Side-chain replacements in a nanobody against a bacterial HIT family protein

The nanobody covered a patch of its target, a bacterial HIT family protein, where a strand and an acidic loop lay beside a helix. This surface mixed tyrosines and aliphatic side chains with aspartates and arginines. Nothing here was measured: every structure and outcome was a prediction.

Target sequence: MDCIFCNIIKGDSAAEILYRDDKVISFLDIRPVNLGHTLVVPIEHHSNFEEMPDDLLAYMFPVLRDISVAVKKGTGAEGFNVICNNGKTAGQTVFHCHYHIIPRFDSDLIRYKIDFKSYSREELNHYGNLIRNSLRNNNG

Starting nanobody: QLQLVESGGGLVQAGGSMRLSCAASGSIEPYPMGWHRQAPGKQRELVAAIILLRIIYDDSVKGRFTISRDNTKNTVYLQMNSLKVEDTAVYYCARVNRGGNTADYWGQGTQVTVSS

Predicted structure:
Amino acid sequence: MDCIFCNIIKGDSAAEILYRDDKVISFLDIRPVNLGHTLVVPIEHHSNFEEMPDDLLAYMFPVLRDISVAVKKGTGAEGFNVICNNGKTAGQTVFHCHYHIIPRFDSDLIRYKIDFKSYSREELNHYGNLIRNSLRNNNG
Amino acid sequence: QLQLVESGGGLVQAGGSMRLSCAASGSIEPYPMGWHRQAPGKQRELVAAIILLRIIYDDSVKGRFTISRDNTKNTVYLQMNSLKVEDTAVYYCARVNRGGNTADYWGQGTQVTVSS
């Protein structure tokens, strides 16, 4: 499988590496949404969030938090997004699980058009039940 | 192949201070770094680590020891104050993993002996 993040991890492709241990690597995104846009990536190749092992998830989140704080401080950002895209429809383009840290500024040009939906009471309960049924692994 | 070389150990009176240095043969900037120690007849144990914004200390050294690093000199330091006889050990510099508990590179160690 040809994966640009695996190539960076092996040292076969260049990156501005910010942190590395045996489980996690972090480097700058070369197509940043805002300057300082940073990636946090597991060393092991897992395609998306749902395939990540429990112990790796537990290990990565404190690392993700600390790098996020450093990105905010270092860029002078007023806030930041932490985003993990899962699936092409959600904007995933590299199928090696990764978290984006995007520093945000009041003056930045990032705009989201969101068509917010509403529930009837019946719809709200229905969607709750759909998800609960999936969690219970029970169709009866 | 990264090499780590400790210096600054020796004999010190209880209550005294000592500063250990660890010189790395290559860049340490992206890597978490730490100090372990091994007292006679005991297992090697974590003393302190710098992991991103977190600094971890063993409970027995909190408030007395300070870990720091100078990435431009590829050097890690351990300032040890208010030394006790039980701090006597060989101190190892390390490039650490798993919250400081394991390492992929170790120095050869420097002896610290605290006399009463």

Residues were numbered sequentially along each chain, not by an antibody scheme. Each trial made one or two replacements in the incumbent, the best design up to that point, and was judged against it.

Trial 1. G99Y, in CDR3, gave a poorer predicted binder. The glycine had only grazed Tyr59 on the target helix, and the tyrosine variant had no reliable placement on the target. The loop may have needed glycine's small size or backbone freedom, and the starting design remained the incumbent.

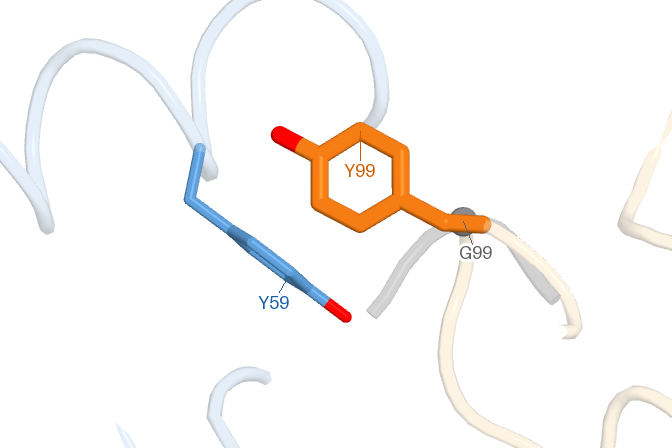
G99Y beside target Tyr59, with the old side chain gray, the new one orange and the target blue. Each close-up shows one of several predicted models, with close polar atoms joined by dashes; only those that persist from model to model count as bonds in the text.

Trial 2. D104S, in CDR3, was predicted to be advantageous and was carried forward. The aspartate had made no steady contact, whereas serine hydrogen-bonded to target Asp22. Binder Asn97 also gained a hydrogen bond to Asp22, and binder Arg98 gained hydrogen bonding to target Tyr59. Removing a negative charge probably eased the approach to the acidic loop.

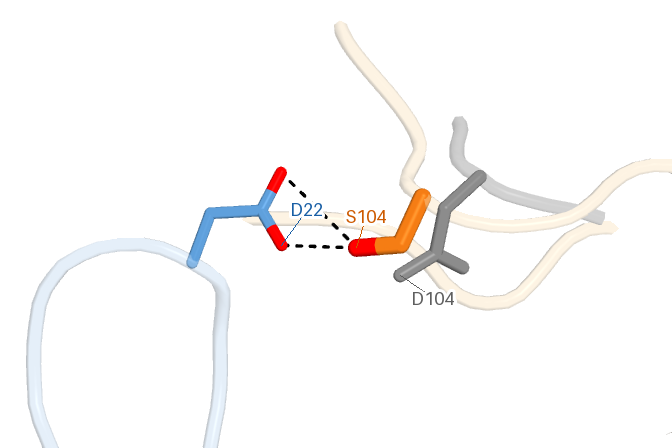
D104S shown with target Asp22.

Trial 3. With N97D, in CDR3, predicted affinity was far lower. Asparagine had rested against target Asp22, hydrogen-bonding to its backbone and side chain, but the variant found no convincing binding mode. Aspartate has a similar shape, so the likely causes were the lost amide donor and repulsion between carboxylates.

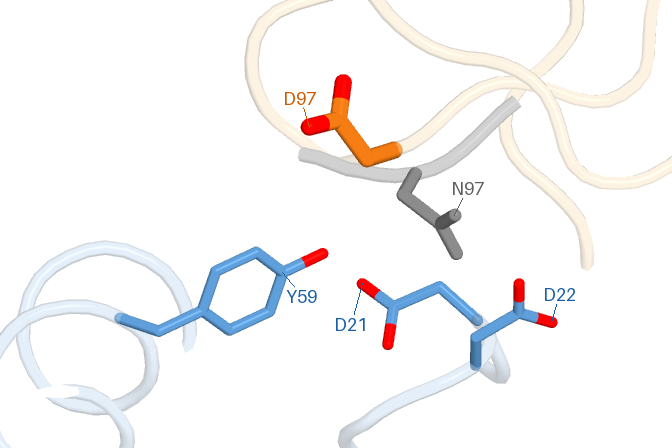
N97D among target Asp21, Asp22 and Tyr59.

Trial 4. P32Y, in CDR1, was predicted to be severely damaging. Proline had lain against Tyr19 on the target strand, and with tyrosine the nanobody's position became uncertain. A compact ring that restrains the backbone may have suited this spot better than a long aromatic side chain.

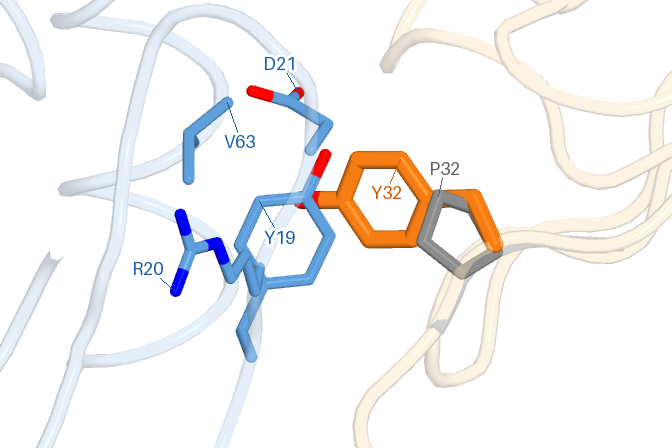
P32Y laid onto the earlier design's pose, with target Tyr19, Arg20, Asp21 and Val63.

Trial 5. S104N lowered predicted affinity, so serine stayed. Asparagine did not keep serine's hydrogen bond to target Asp22 or find another steady partner. Binder Asn97 and Arg98 also lost some hydrogen bonding, and Arg98 came near the like-charged target Lys23. Being neutral and polar was apparently not enough here, and serine's shorter reach may have mattered.

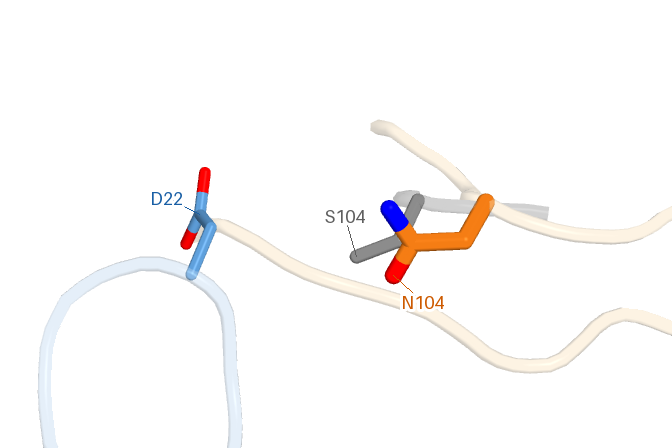
S104N next to target Asp22.

Trial 6. L52Y, in CDR2, made a much poorer predicted binder. Leucine had bridged the target's strand and helix, touching Tyr19, Val63, Asp66 and Ile67. No dependable complex emerged with tyrosine, whose rigid ring was perhaps too large for that largely hydrophobic space.

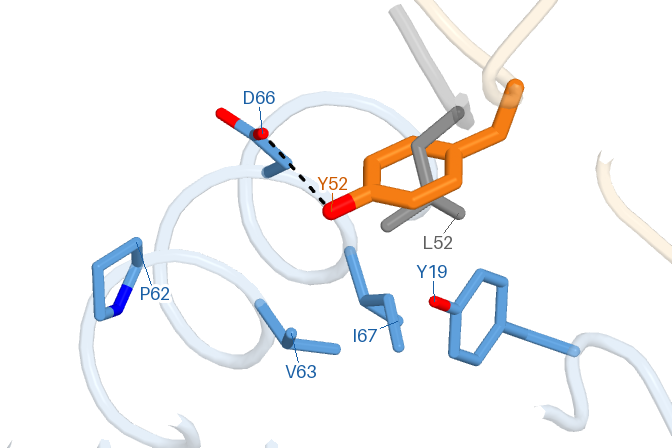
L52Y among target Tyr19, Pro62, Val63, Asp66 and Ile67.

Trial 7. Predicted affinity fell sharply with R98I, in CDR3. Arginine had stretched over target Tyr59, Pro62 and Val63 and hydrogen-bonded with Tyr59, while the isoleucine variant could not be placed with confidence. Isoleucine is shorter and branches next to the backbone, which may have both reduced coverage of the helix and crowded the loop.

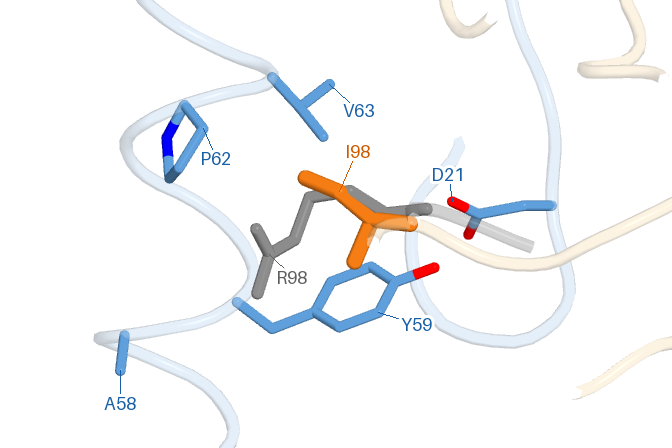
R98I with target Asp21, Tyr59, Pro62 and Val63.

Trial 8. L53N, in CDR2, gave a better predicted binder, which became the incumbent. Leucine had leaned on target Asp66 and Val69, whereas asparagine only brushed Asp66. Neighbouring binder Leu52 also lost contact with target Val63 and Asp66. These losses did not explain the gain, but suggested that leucine's packing at position 53 was dispensable.

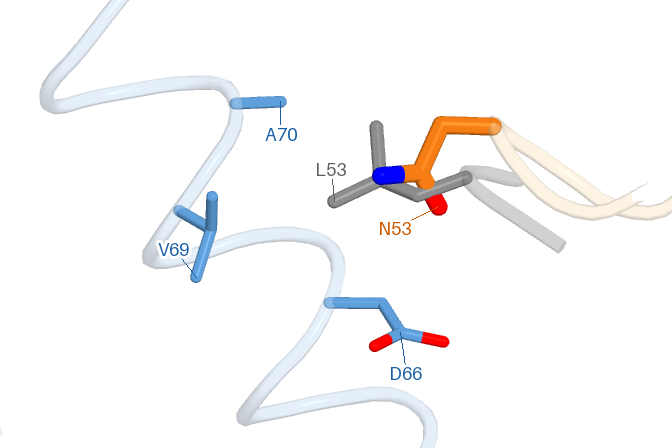
L53N beside target Asp66, Val69 and Ala70.

Trial 9. Y31A, in CDR1, was predicted to be highly damaging. The tyrosine had packed against Arg20 on the target strand, and trimming it to a methyl group left no well-defined complex. Aromatic rings pair well with arginine, and alanine presumably offered too little surface to substitute.

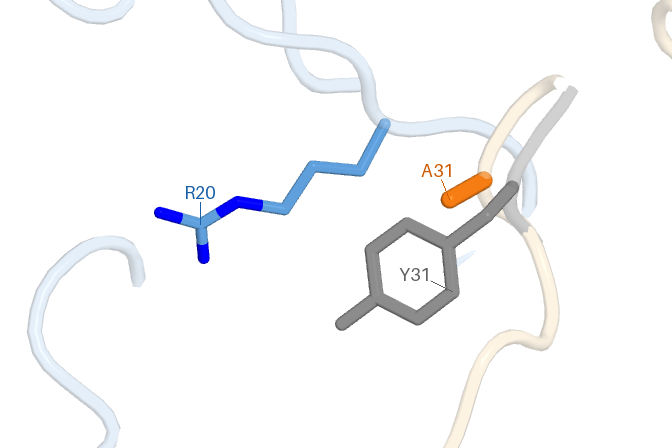
Y31A shown with target Arg20.

Trial 10. For P30Y, also in CDR1, predicted affinity was much lower. Proline had touched target Ile17 and Tyr19 while its backbone hydrogen-bonded to that of target Arg20. The variant had no trustworthy orientation, possibly because proline had held the loop in shape for that pairing.

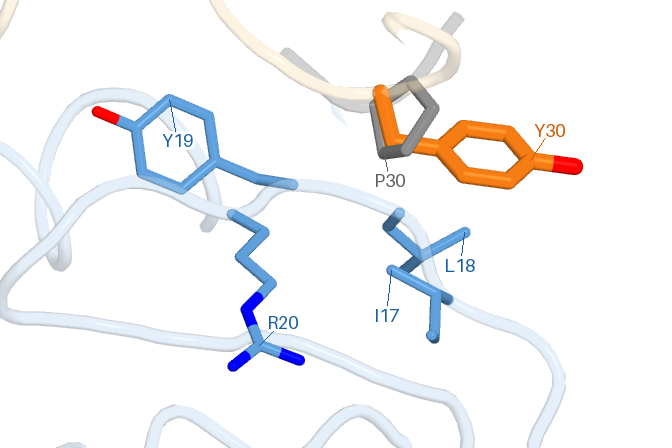
P30Y alongside target Ile17, Leu18, Tyr19 and Arg20.

Trial 11. I51V+L52M, in CDR2, was predicted to be advantageous, and both replacements were kept. Position 51 only skimmed target Tyr19, before and after. Methionine retained leucine's contacts with target Tyr19 and Ile67 and regained the one with Asp66. Its flexible chain may have fitted where tyrosine had not, although neither replacement was tested alone.

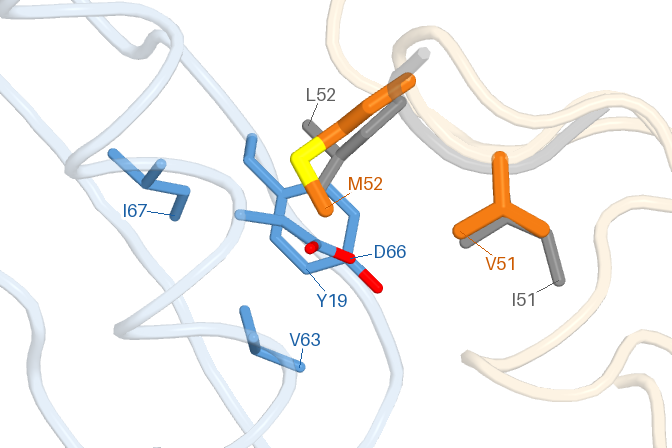
I51V+L52M with target Tyr19, Val63, Asp66 and Ile67.

Trial 12. P30D+Y31E produced a far poorer predicted binder. The old pair had covered target Ile17, Tyr19 and Arg20, and the acidic pair yielded no credible arrangement. Any attraction to Arg20 seemingly failed to make up for losing both rings, though the damage could not be assigned to either replacement.

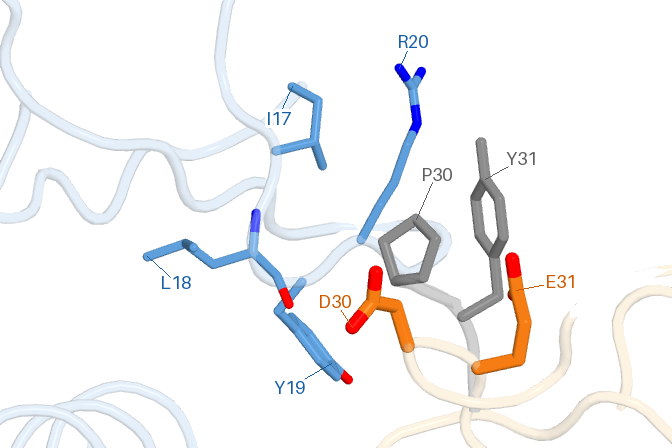
P30D+Y31E near target Ile17, Leu18, Tyr19 and Arg20.

Trial 13. P32D was predicted to be strongly damaging. Aspartate still touched target Tyr19, as proline had, and even hydrogen-bonded to it. However, the nanobody shifted: its Asn97 lost packing on target Asp22 and the bond to that residue's backbone, and its Arg98 lost a backbone hydrogen bond to target Tyr59. Together with trial 4, this suggested that Pro32 helped set the whole binding geometry.

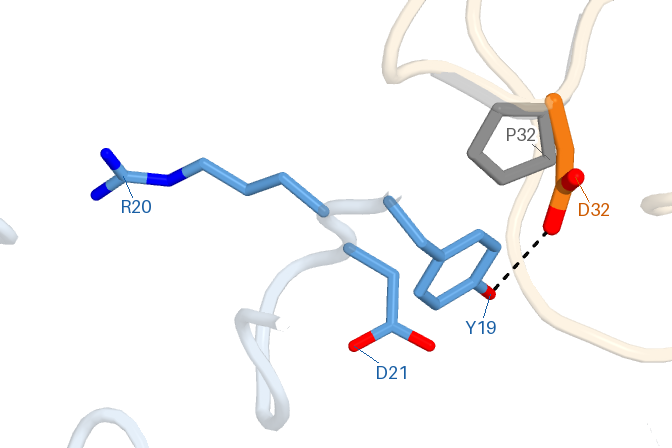
P32D beside target Tyr19, Arg20 and Asp21.

Trial 14. Predicted affinity was higher with R98Y, which joined the incumbent. Tyrosine kept arginine's packing on target Tyr59, Pro62 and Val63, and also touched and hydrogen-bonded to Asp66. Its backbone bonded to target Asp21 as well as Tyr59, and binder Asn97 gained contact with Asp21. A broad ring with a polar tip appeared to match this hydrophobic stretch edged by an acid.

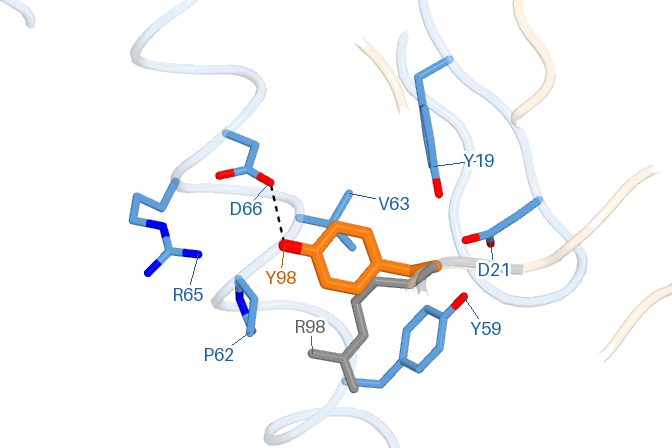
R98Y among target Asp21, Tyr59, Pro62, Val63 and Asp66.

Trial 15. N97H left predicted affinity far lower. Histidine still hydrogen-bonded to target Asp22 and now touched Tyr59, but lacked asparagine's bond to the Asp22 backbone and its contact with Asp21. Binder Tyr98 also lost its backbone bond to Asp21. With both aspartate and histidine faring badly, the position seemed to need a small, neutral amide.

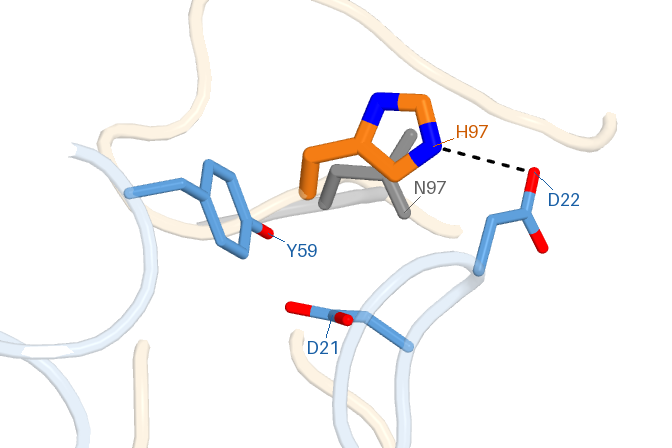
N97H with target Asp21, Asp22 and Tyr59.

Trial 16. Y98W+S104Y was a poorer predicted binder. Tryptophan reproduced the contacts of Tyr98, and Tyr104 pressed on target Asp21 and Asp22, where serine by then only grazed Asp22. However, binder Asn97 lost its hydrogen bonds to Asp22, and binder Arg95 came near the like-charged target Arg20. Bulk at 104 may have displaced Asn97, but the two replacements were not separated.

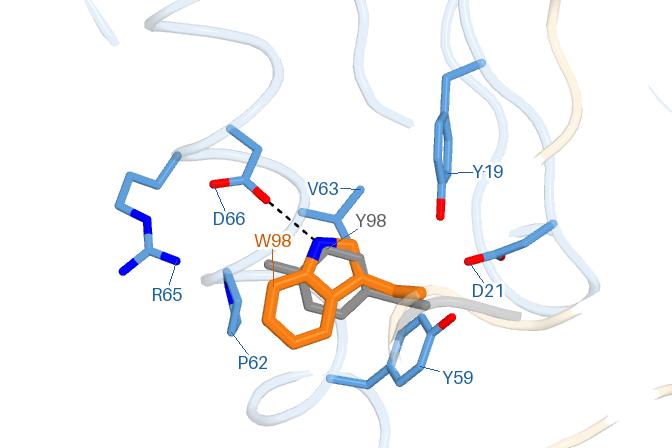
Y98W among target Asp21, Tyr59, Pro62, Val63 and Asp66.

Trial 17. Y98A was predicted to be damaging. Alanine kept the packing and backbone bond to target Tyr59 but gave up Asp21, Pro62, Val63 and Asp66, while binder Asn97 lost its hydrogen bonds to target Asp22. The ring probably both covered the helix and braced its neighbour. Unlike isoleucine, alanine still gave a defined complex, hinting that branching had been a problem in trial 7.

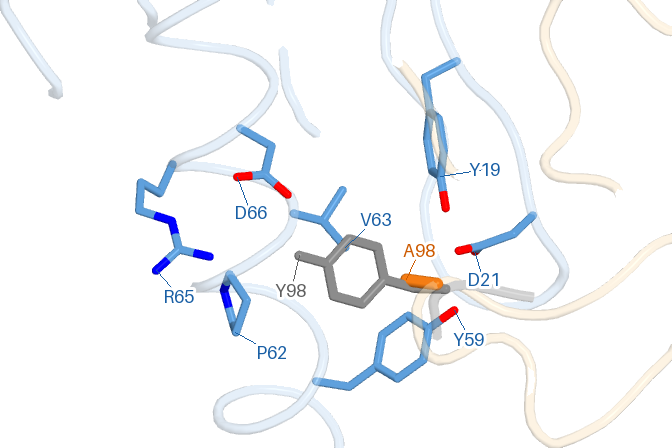
Y98A with target Asp21, Tyr59, Pro62, Val63 and Asp66.

Trial 18. R54D, in CDR2, gave much lower predicted affinity. Arginine had formed a salt bridge with target Asp66 despite lying near target Arg65, and the reversed charge left no reliable binding mode. Facing Asp66 with another acid probably cost more than any attraction to Arg65 could repay.

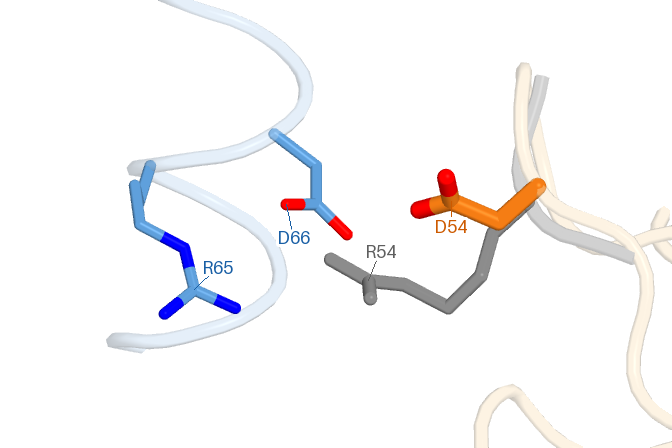
R54D laid onto the earlier design's pose, with target Arg65 and Asp66.

The best design overall came from trial 14 and carried I51V+L52M+L53N+R98Y+D104S. It was a far better predicted binder than the start, and its interface was modelled with confidence.

Final nanobody: QLQLVESGGGLVQAGGSMRLSCAASGSIEPYPMGWHRQAPGKQRELVAAIVMNRIIYDDSVKGRFTISRDNTKNTVYLQMNSLKVEDTAVYYCARVNYGGNTASYWGQGTQVTVSS

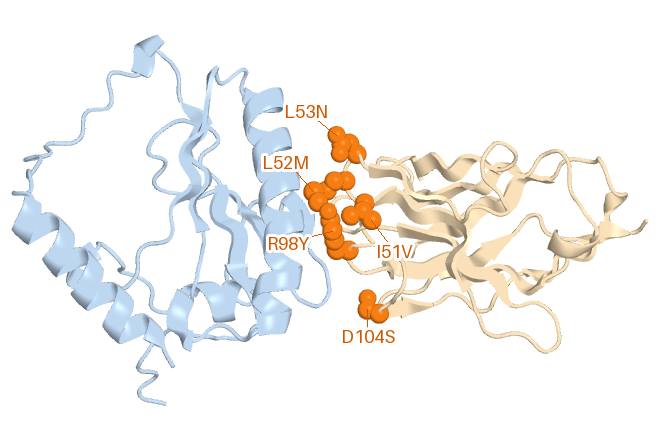
The final complex, with the target pale blue, the binder pale orange and the side chains that differ from the start as orange spheres.

Along the target strand, the predictions favored rings in CDR1: binder Pro30 against target Ile17 and Tyr19 and paired with the Arg20 backbone, Tyr31 against Arg20, and Pro32 against Tyr19. In CDR2 they favored a non-aromatic hydrophobic chain such as methionine at 52, between target Tyr19 and Ile67, and arginine at 54 to pair with target Asp66. Position 53 did better with asparagine than leucine, despite making less contact.

In CDR3 the predictions favored asparagine at 97 to hydrogen-bond with target Asp22, tyrosine at 98 to span the helix from target Tyr59 to Asp66, and a small, neutral serine at 104. They argued against acidic side chains at 32, 54, 97 and 104 or at 30 and 31 together, against tyrosine at 30, 32, 52 and 99, and against trimming the rings at 31 and 98. New contacts did not raise predicted affinity when they came at the expense of the hydrogen bonds between CDR3 and the target's acidic loop.